# Reading the interface of a ThiS minibinder

An isoleucine on a strand of ThiS, a sulfur carrier protein from a Bacteroidota bacterium, lies where the first helix and second strand of a 93-residue minibinder meet this target. All structures and binding outcomes here are computed predictions, not experimental measurements.

Target sequence: MIEVDVNQQRHSIEDGTTLENLLVKLMPQGTVGIAVALNDVVVPRSQWSTTHLAHNDKVLLIRATRGG

Starting binder: SNEMDITISKENYELLKEFARKQGKNEIAFIAPVGDEGIIFFAEKEDNGILTLKSVNPKVPDIKAKIIEETDEFVRFRILDADILAPYLRFAQ

Computed backbone of the complex, before any changes:
Amino acid sequence: MIEVDVNQQRHSIEDGTTLENLLVKLMPQGTVGIAVALNDVVVPRSQWSTTHLAHNDKVLLIRATRGG
Amino acid sequence: SNEMDITISKENYELLKEFARKQGKNEIAFIAPVGDEGIIFFAEKEDNGILTLKSVNPKVPDIKAKIIEETDEFVRFRILDADILAPYLRFAQ
């Protein structure tokens, strides 16, 4: 188990967790329109499945909703 | 119409402001859905309430937007030149 911060809240996750694994768990409504930053660096969607999380990583997850 | 409205929860807006601060930018940041991706923009300057917004991705063009509504629950932005983002909409396909 490792611990990471997601939007400044502590989460305990399994070793070997990728950004994609984390996002599927945290965002059950889907990941459309989400931006992710890892340790203050934006991670494009194409890299989520190959980006592994480490202990004390900081993750920012932000969703925008179009129009009304 | 070239305009597109984007709503950001107040909680997410405050997180974006903190992120902008960590990037050494002004504390005005914005996110727009482009295809399946969310693209973060930082305000570079403001003129008569119109923000010039720049992405950290150099391939994403600068856009113009203004804040049209701000409450305790959300902030709503109006992108004034949304057609400039049209080439990136195919990322969702």

Each variant is compared with the parent sequence, the best design so far. Mutations are always in the binder.

## The first helix and nearby strands

Variant 1 is D5P + N12D + L15K + E37D. Binder Asp5 hydrogen-bonds to target Gly67, Asn12 touches target Ile62, Leu15 covers target Asn7, Leu60 and Ile62, and Glu37 meets target Arg45. Do these mutations affect binding?

Result: They seem to, as predicted binding weakens, and the parent stays. Binder Asp12 gains a hydrogen bond and Asp37 a salt bridge, but Lys15 loses target Asn7. Placing its charge against hydrophobic side chains may outweigh the gains.

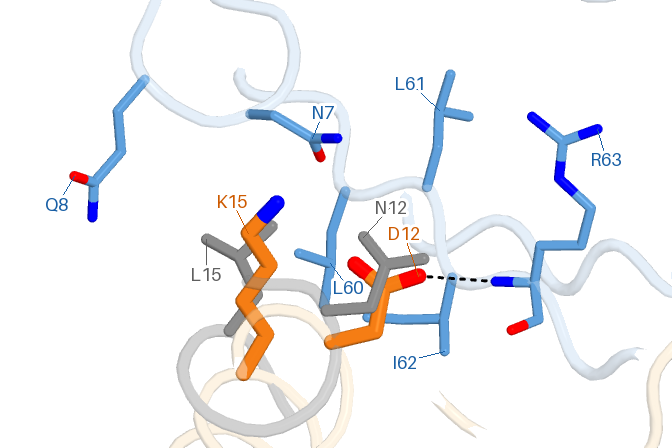
L15K and N12D near target Asn7, Leu60, Ile62 and Arg63, with old side chains gray, new ones orange and target residues blue. Each close-up shows one of several predicted models, with close polar atoms joined by dashes; the description keeps to bonds found in a majority of the models.

Variant 2 is D5E + L16I + F19Y + K22D. Binder Asp5 pairs with target Gly67, Leu16 touches target Ile62, and Lys22 forms a salt bridge with target Asp40. Binder Phe19 lies across target Ala37, Asp40, Val42 and Leu60. How does binding change?

Result: Predicted binding erodes sharply, and the variant is dropped. The binder cannot be placed reliably, so its contacts are unknown. Repulsion between the new Asp22 and target Asp40 is one plausible contributor.

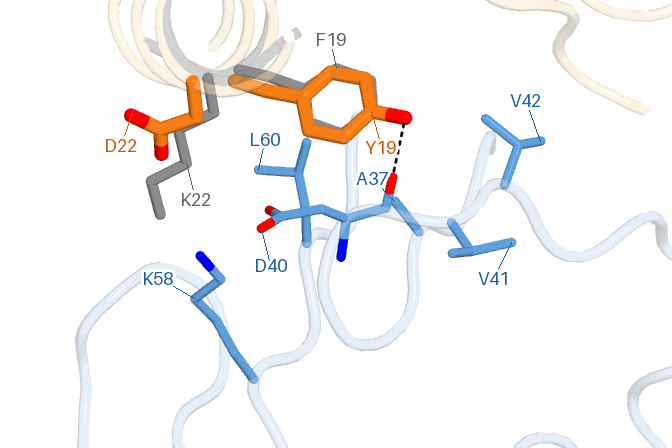
F19Y and K22D near target Ala37, Asp40, Val42 and Leu60.

Variant 3 is N12H, replacing an asparagine that rests against target Ile62. Does it leave binding intact?

Result: Yes, and predicted binding improves, so N12H is carried forward. His12 keeps that contact, leans on target Arg63 and hydrogen-bonds to its backbone. The ring probably suits this spot by offering both a flat surface and polar atoms. Binder Glu37 also gains a bond to the backbone of target Arg45.

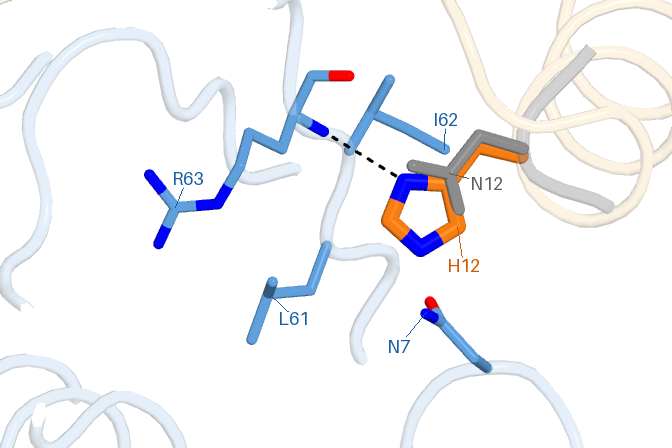
N12H beside target Ile62 and Arg63.

## The central hydrophobic patch

Variant 4 is F19L + I40F. Binder Phe19 spans target Ala37, Asp40, Val42 and Leu60, while Ile40, on the third strand, touches target Ala35. Does the pair improve complementarity?

Result: No, modelled binding worsens, and the pair is dropped. Phe40 reaches more of the target, but Leu19 loses target Ala37 and Val42, and binder Asp36 loses its backbone bond to target Gly33. Those losses may dominate.

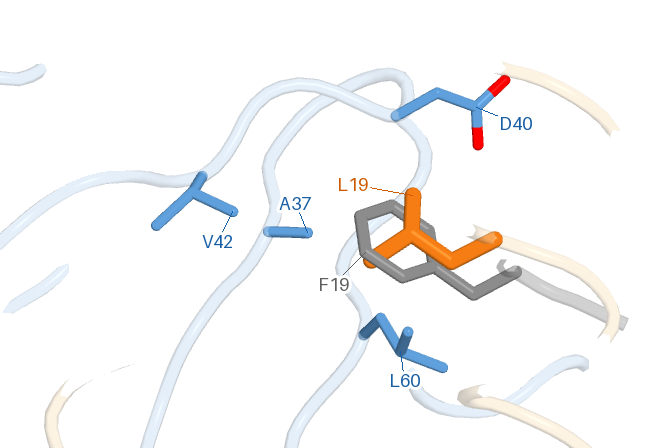
F19L among target Ala37, Asp40, Val42 and Leu60.

Variant 5 is H12Q + F19L + F30Y + N57S. Binder His12 holds target Ile62 and Arg63, Phe19 covers the same patch, and Phe30 and Asn57 have no consistent target partner. Does the association weaken or strengthen?

Result: It is predicted to weaken greatly, so the parent stays. Gln12 gives up target Arg63 and Leu19 gives up target Val42. Undoing the histidine's earlier gain probably explains part of the drop.

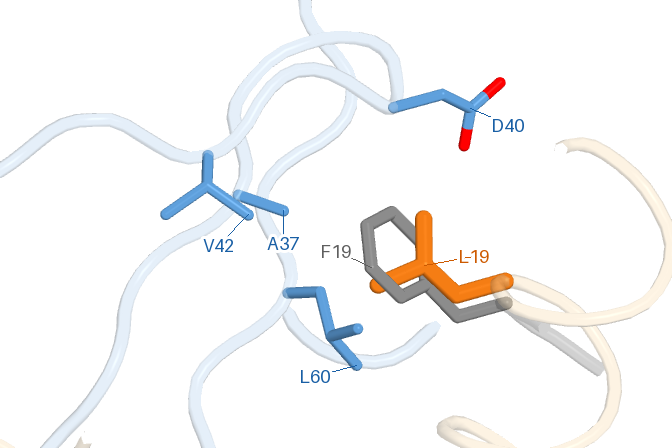
F19L facing target Ala37, Asp40, Val42 and Leu60.

Variant 6 is I40F alone, enlarging the isoleucine beside target Ala35. True or false: would it outperform the parent sequence?

Result: False, the two are predicted to roughly tie, and Ile40 stays. The ring adds contacts with target Val36, Val42 and Leu60, a reminder that touching more residues need not help.

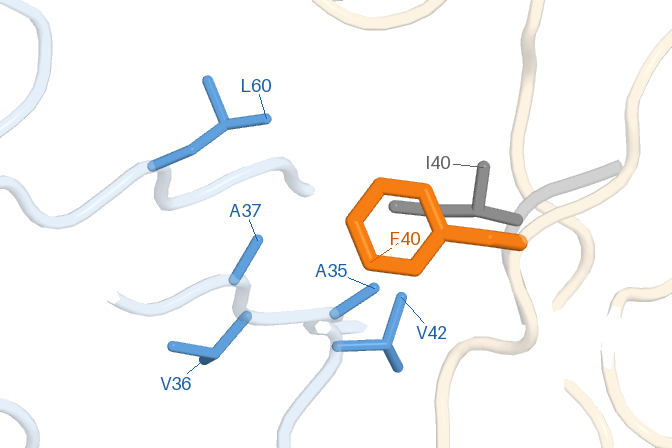
I40F over target Ala35, Val36, Val42 and Leu60.

Variant 7 is I31V + I40F. Binder Ile31, on the second strand, contacts target Ala35, Ile62, Arg63 and Ala64, and Ile40 also touches target Ala35. Does this pair affect binding?

Result: It seems to, as predicted binding improves, and both mutations are kept. Val31 lets go of target Arg63, Phe40 now reaches target Ala37 and Ile62 as well, and binder Glu18 hydrogen-bonds to target Gln8. Since I40F alone ties, the smaller valine appears to make the difference, perhaps by letting the surfaces settle together.

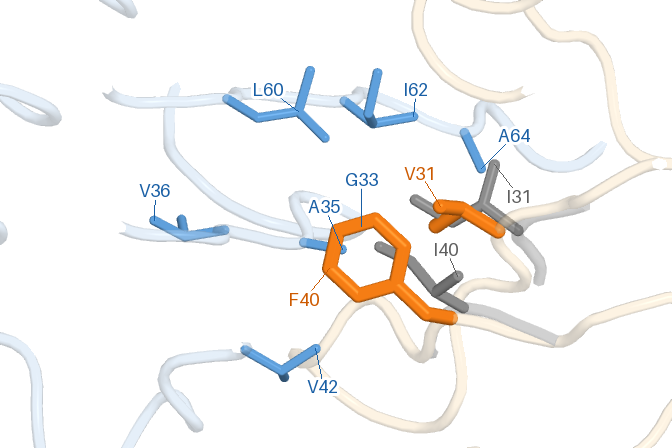
I31V and I40F near target Ala35, Val42, Ile62 and Ala64.

Variant 8 is F19L + A86E. Binder Phe19 still covers target Ala37, Asp40, Val42 and Leu60, while Ala86, on the second helix, makes no lasting target contact. What happens to binding?

Result: Computed binding erodes, and the parent stays. Leu19 again misses target Val42, binder Ile6 and Ile8 leave target Ala64, and His12 loses its bond to target Arg63. The scattered losses suggest a shift in how the binder sits.

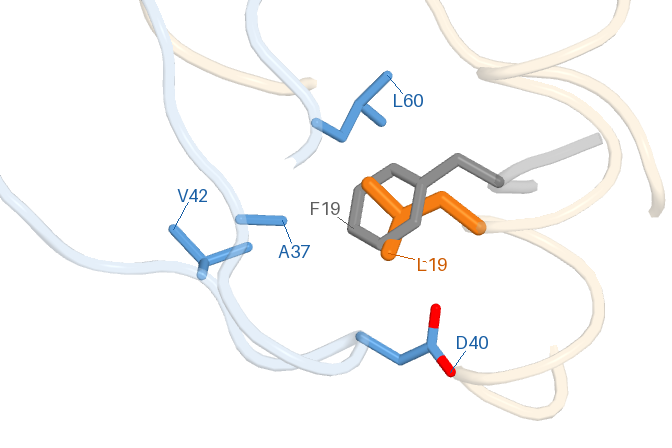
F19L beside target Ala37, Asp40, Val42 and Leu60.

## The target's tail and the adjoining face

Variant 9 is I6N + L15N + E18H + V31L. Binder Ile6 lies against target Ala64 and Arg66, and Leu15 against target Asn7, Gln8 and Leu60. Glu18 bonds to target Gln8, and Val31 touches target Ala35, Ile62 and Ala64. Is binding left intact?

Result: No, predicted binding is impaired, and the variant is dropped. Asn6 and His18 only graze the target, while Asn15 bonds to target Gln8 but loses target Leu60. Reduced hydrophobic packing is a likely cause, though no mutation is isolated.

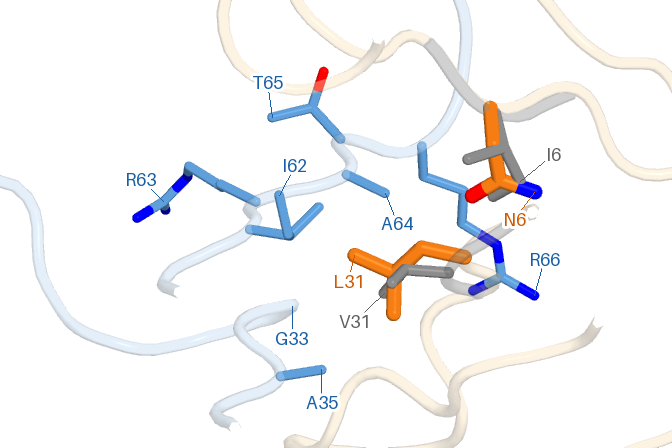
V31L and I6N near target Ala35, Ile62, Ala64 and Arg66.

Variant 10 is F19L + F30M + A32Y + A86E. Binder Phe19 occupies its usual patch, Ala32 brushes target Ala64, and Phe30 and Ala86 lack stable target contacts. Does complementarity improve?

Result: Yes, predicted binding improves, and all four are carried forward. Their own contacts do not explain it: Leu19 loses target Val42, and Tyr32 only skims target Arg66. Nearby, binder Asp36 gains target Thr31 and Arg45, while Glu37 takes over its backbone bond to target Gly33. Comparison with variant 8 points to F30M, A32Y or both, possibly by repositioning that loop.

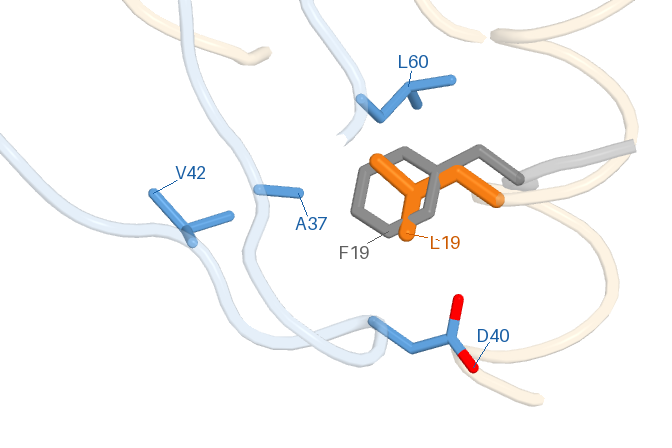
F19L against target Ala37, Asp40, Val42 and Leu60.

Variant 11 is I6E, replacing a first-strand isoleucine that lies along target Arg66. Does it weaken or strengthen the association?

Result: It weakens the modelled association, so Ile6 stays. Glu6 makes only glancing contact and no salt bridge, and binder Thr7 loses its backbone pairing with target Thr65. Arginine also offers a hydrocarbon stem, and packing there may help hold the strands together.

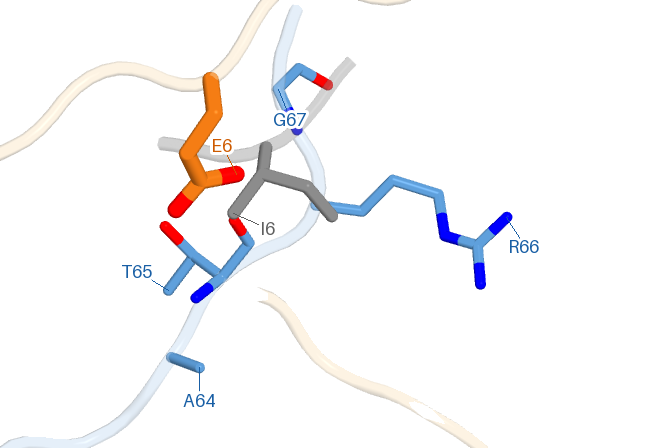
I6E alongside target Ala64, Thr65, Arg66 and Gly67.

## The interface core and its flanking loop

Variant 12 is F40I, removing a ring that touches target Ala35, Val36, Ala37, Val42 and Ile62. True or false: would it beat the parent sequence?

Result: False, the prediction is about even, and Phe40 stays. Ile40 keeps only target Ala35 and Val42. As in variant 6, either hydrophobic side chain seems adequate.

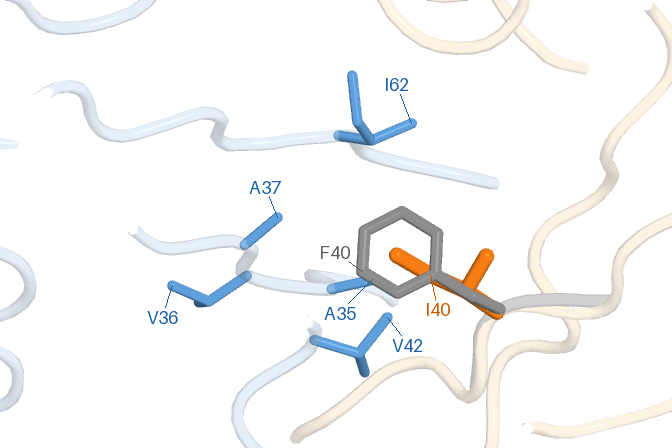
F40I over target Ala35, Val36, Ala37, Val42 and Ile62.

Variant 13 is I6L + L19F + G35E + G38D. Binder Ile6 touches target Arg66, and Leu19 touches target Ala37, Asp40 and Leu60. Gly35 grazes target Val32 and Gly33, while Gly38 pairs with the backbone of target Ile34. Is binding affected?

Result: It seems so, as predicted binding weakens greatly, and the parent stays. Leu6 and Phe19 keep the same partners. Asp38 trades the backbone bond for a salt bridge with target Arg45, and binder Asp36 loses target Thr31 and Arg45. The glycines may permit a close approach that larger residues prevent.

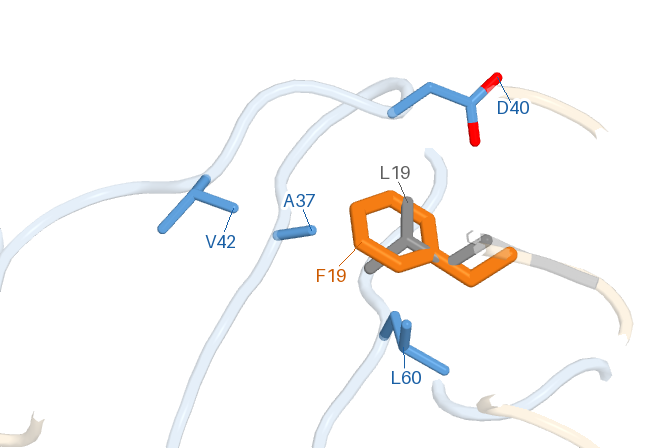
L19F among target Ala37, Asp40, Val42 and Leu60.

Variant 14 is L16K, at a helix position resting on target Ile62. How does it change binding?

Result: It erodes predicted binding severely, so Leu16 stays. Lys16 still touches target Ile62, but binder Lys22 loses its salt bridge, and Asp36 and Glu37 lose backbone bonds to the target. A charge on this nonpolar surface probably unsettles the wider interface.

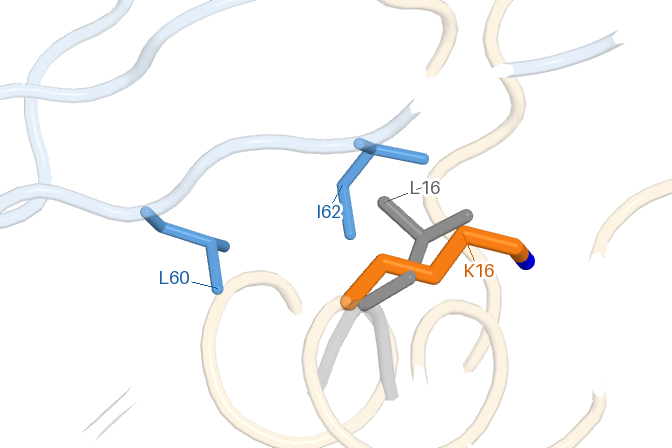
L16K beside target Leu60 and Ile62.

Variant 15 is V31R, replacing the valine nestled among target Ala35, Ile62 and Ala64. Does it leave binding intact?

Result: No, computed binding is badly impaired, and Val31 stays. Arg31 retains only target Ala35, and the binder loses backbone bonds to target Thr31 and Gly33. Arginine is probably too long and too polar for this space.

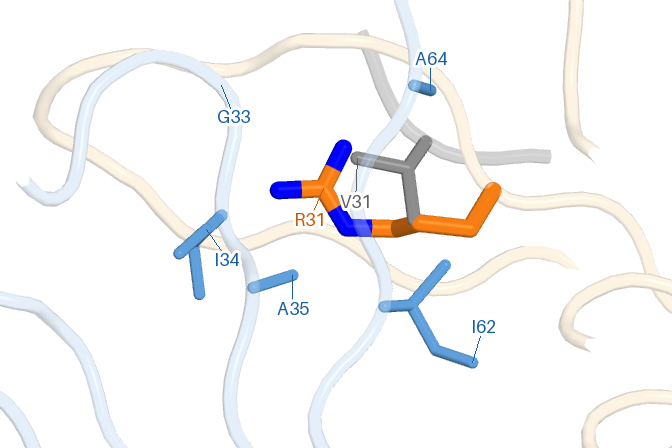
V31R near target Ala35, Ile62 and Ala64.

Variant 16 is L16I + E18D + Y32S + D36N. Binder Leu16 touches target Ile62, Glu18 bonds to target Gln8, Tyr32 skims target Arg66, and Asp36 engages target Thr31 and Arg45. Does the fit improve?

Result: No, predicted binding worsens, and the parent stays. Ile16 keeps its partner, but the shorter Asp18 and Ser32 lose theirs, and Asn36 is left with a backbone hydrogen bond to target Arg45. Several small losses may add up.

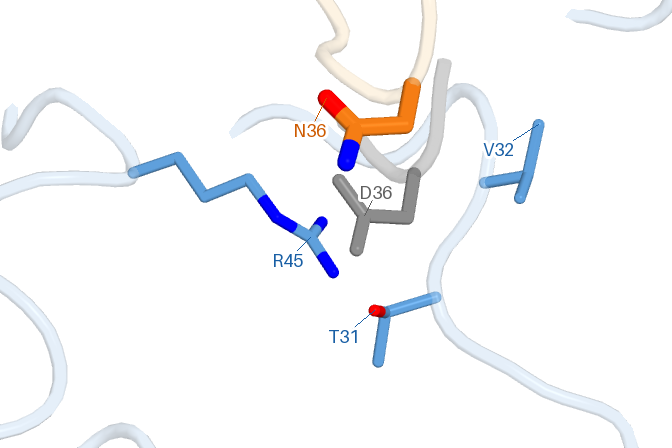
D36N near target Thr31, Val32 and Arg45.

## What ThiS wants from a binder

The best design is variant 10, which carries N12H + F19L + F30M + I31V + A32Y + I40F + A86E. It is predicted to bind far better than the start, with a confidently modelled interface.

Final binder: SNEMDITISKEHYELLKELARKQGKNEIAMVYPVGDEGIFFFAEKEDNGILTLKSVNPKVPDIKAKIIEETDEFVRFRILDADILEPYLRFAQ

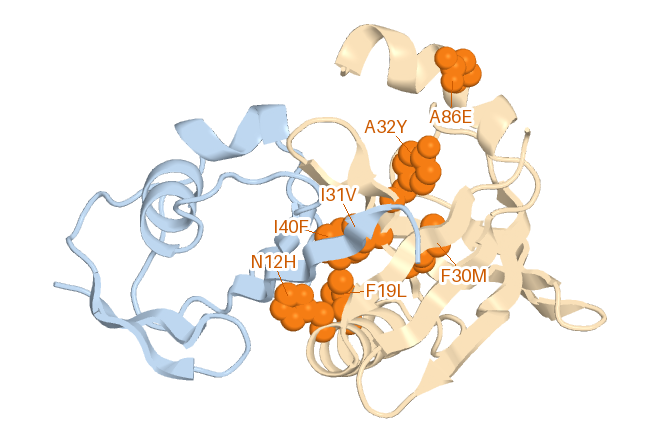
The final complex, with the target pale blue, the binder pale orange and side chains that differ from the start as orange spheres.

The predictions favor a hydrophobic center over target Ala35, Leu60 and Ile62, supplied by binder Leu15, Leu16 and a compact Val31. Binder position 40 accepts phenylalanine or isoleucine. Position 19 is also hydrophobic, but leucine is never tested alone and cannot be called an improvement.

Around that center, they favor His12 against target Arg63 and a nonpolar Ile6 along target Arg66. Evidence from combined mutations more tentatively supports Glu18 for target Gln8, Lys22 for target Asp40, the Met30 and Tyr32 pair, and glycines at binder positions 35 and 38.

They disfavor charge at binder positions 6, 16 and 31, and changes that sacrifice backbone pairing with the target, even when a salt bridge appears in return.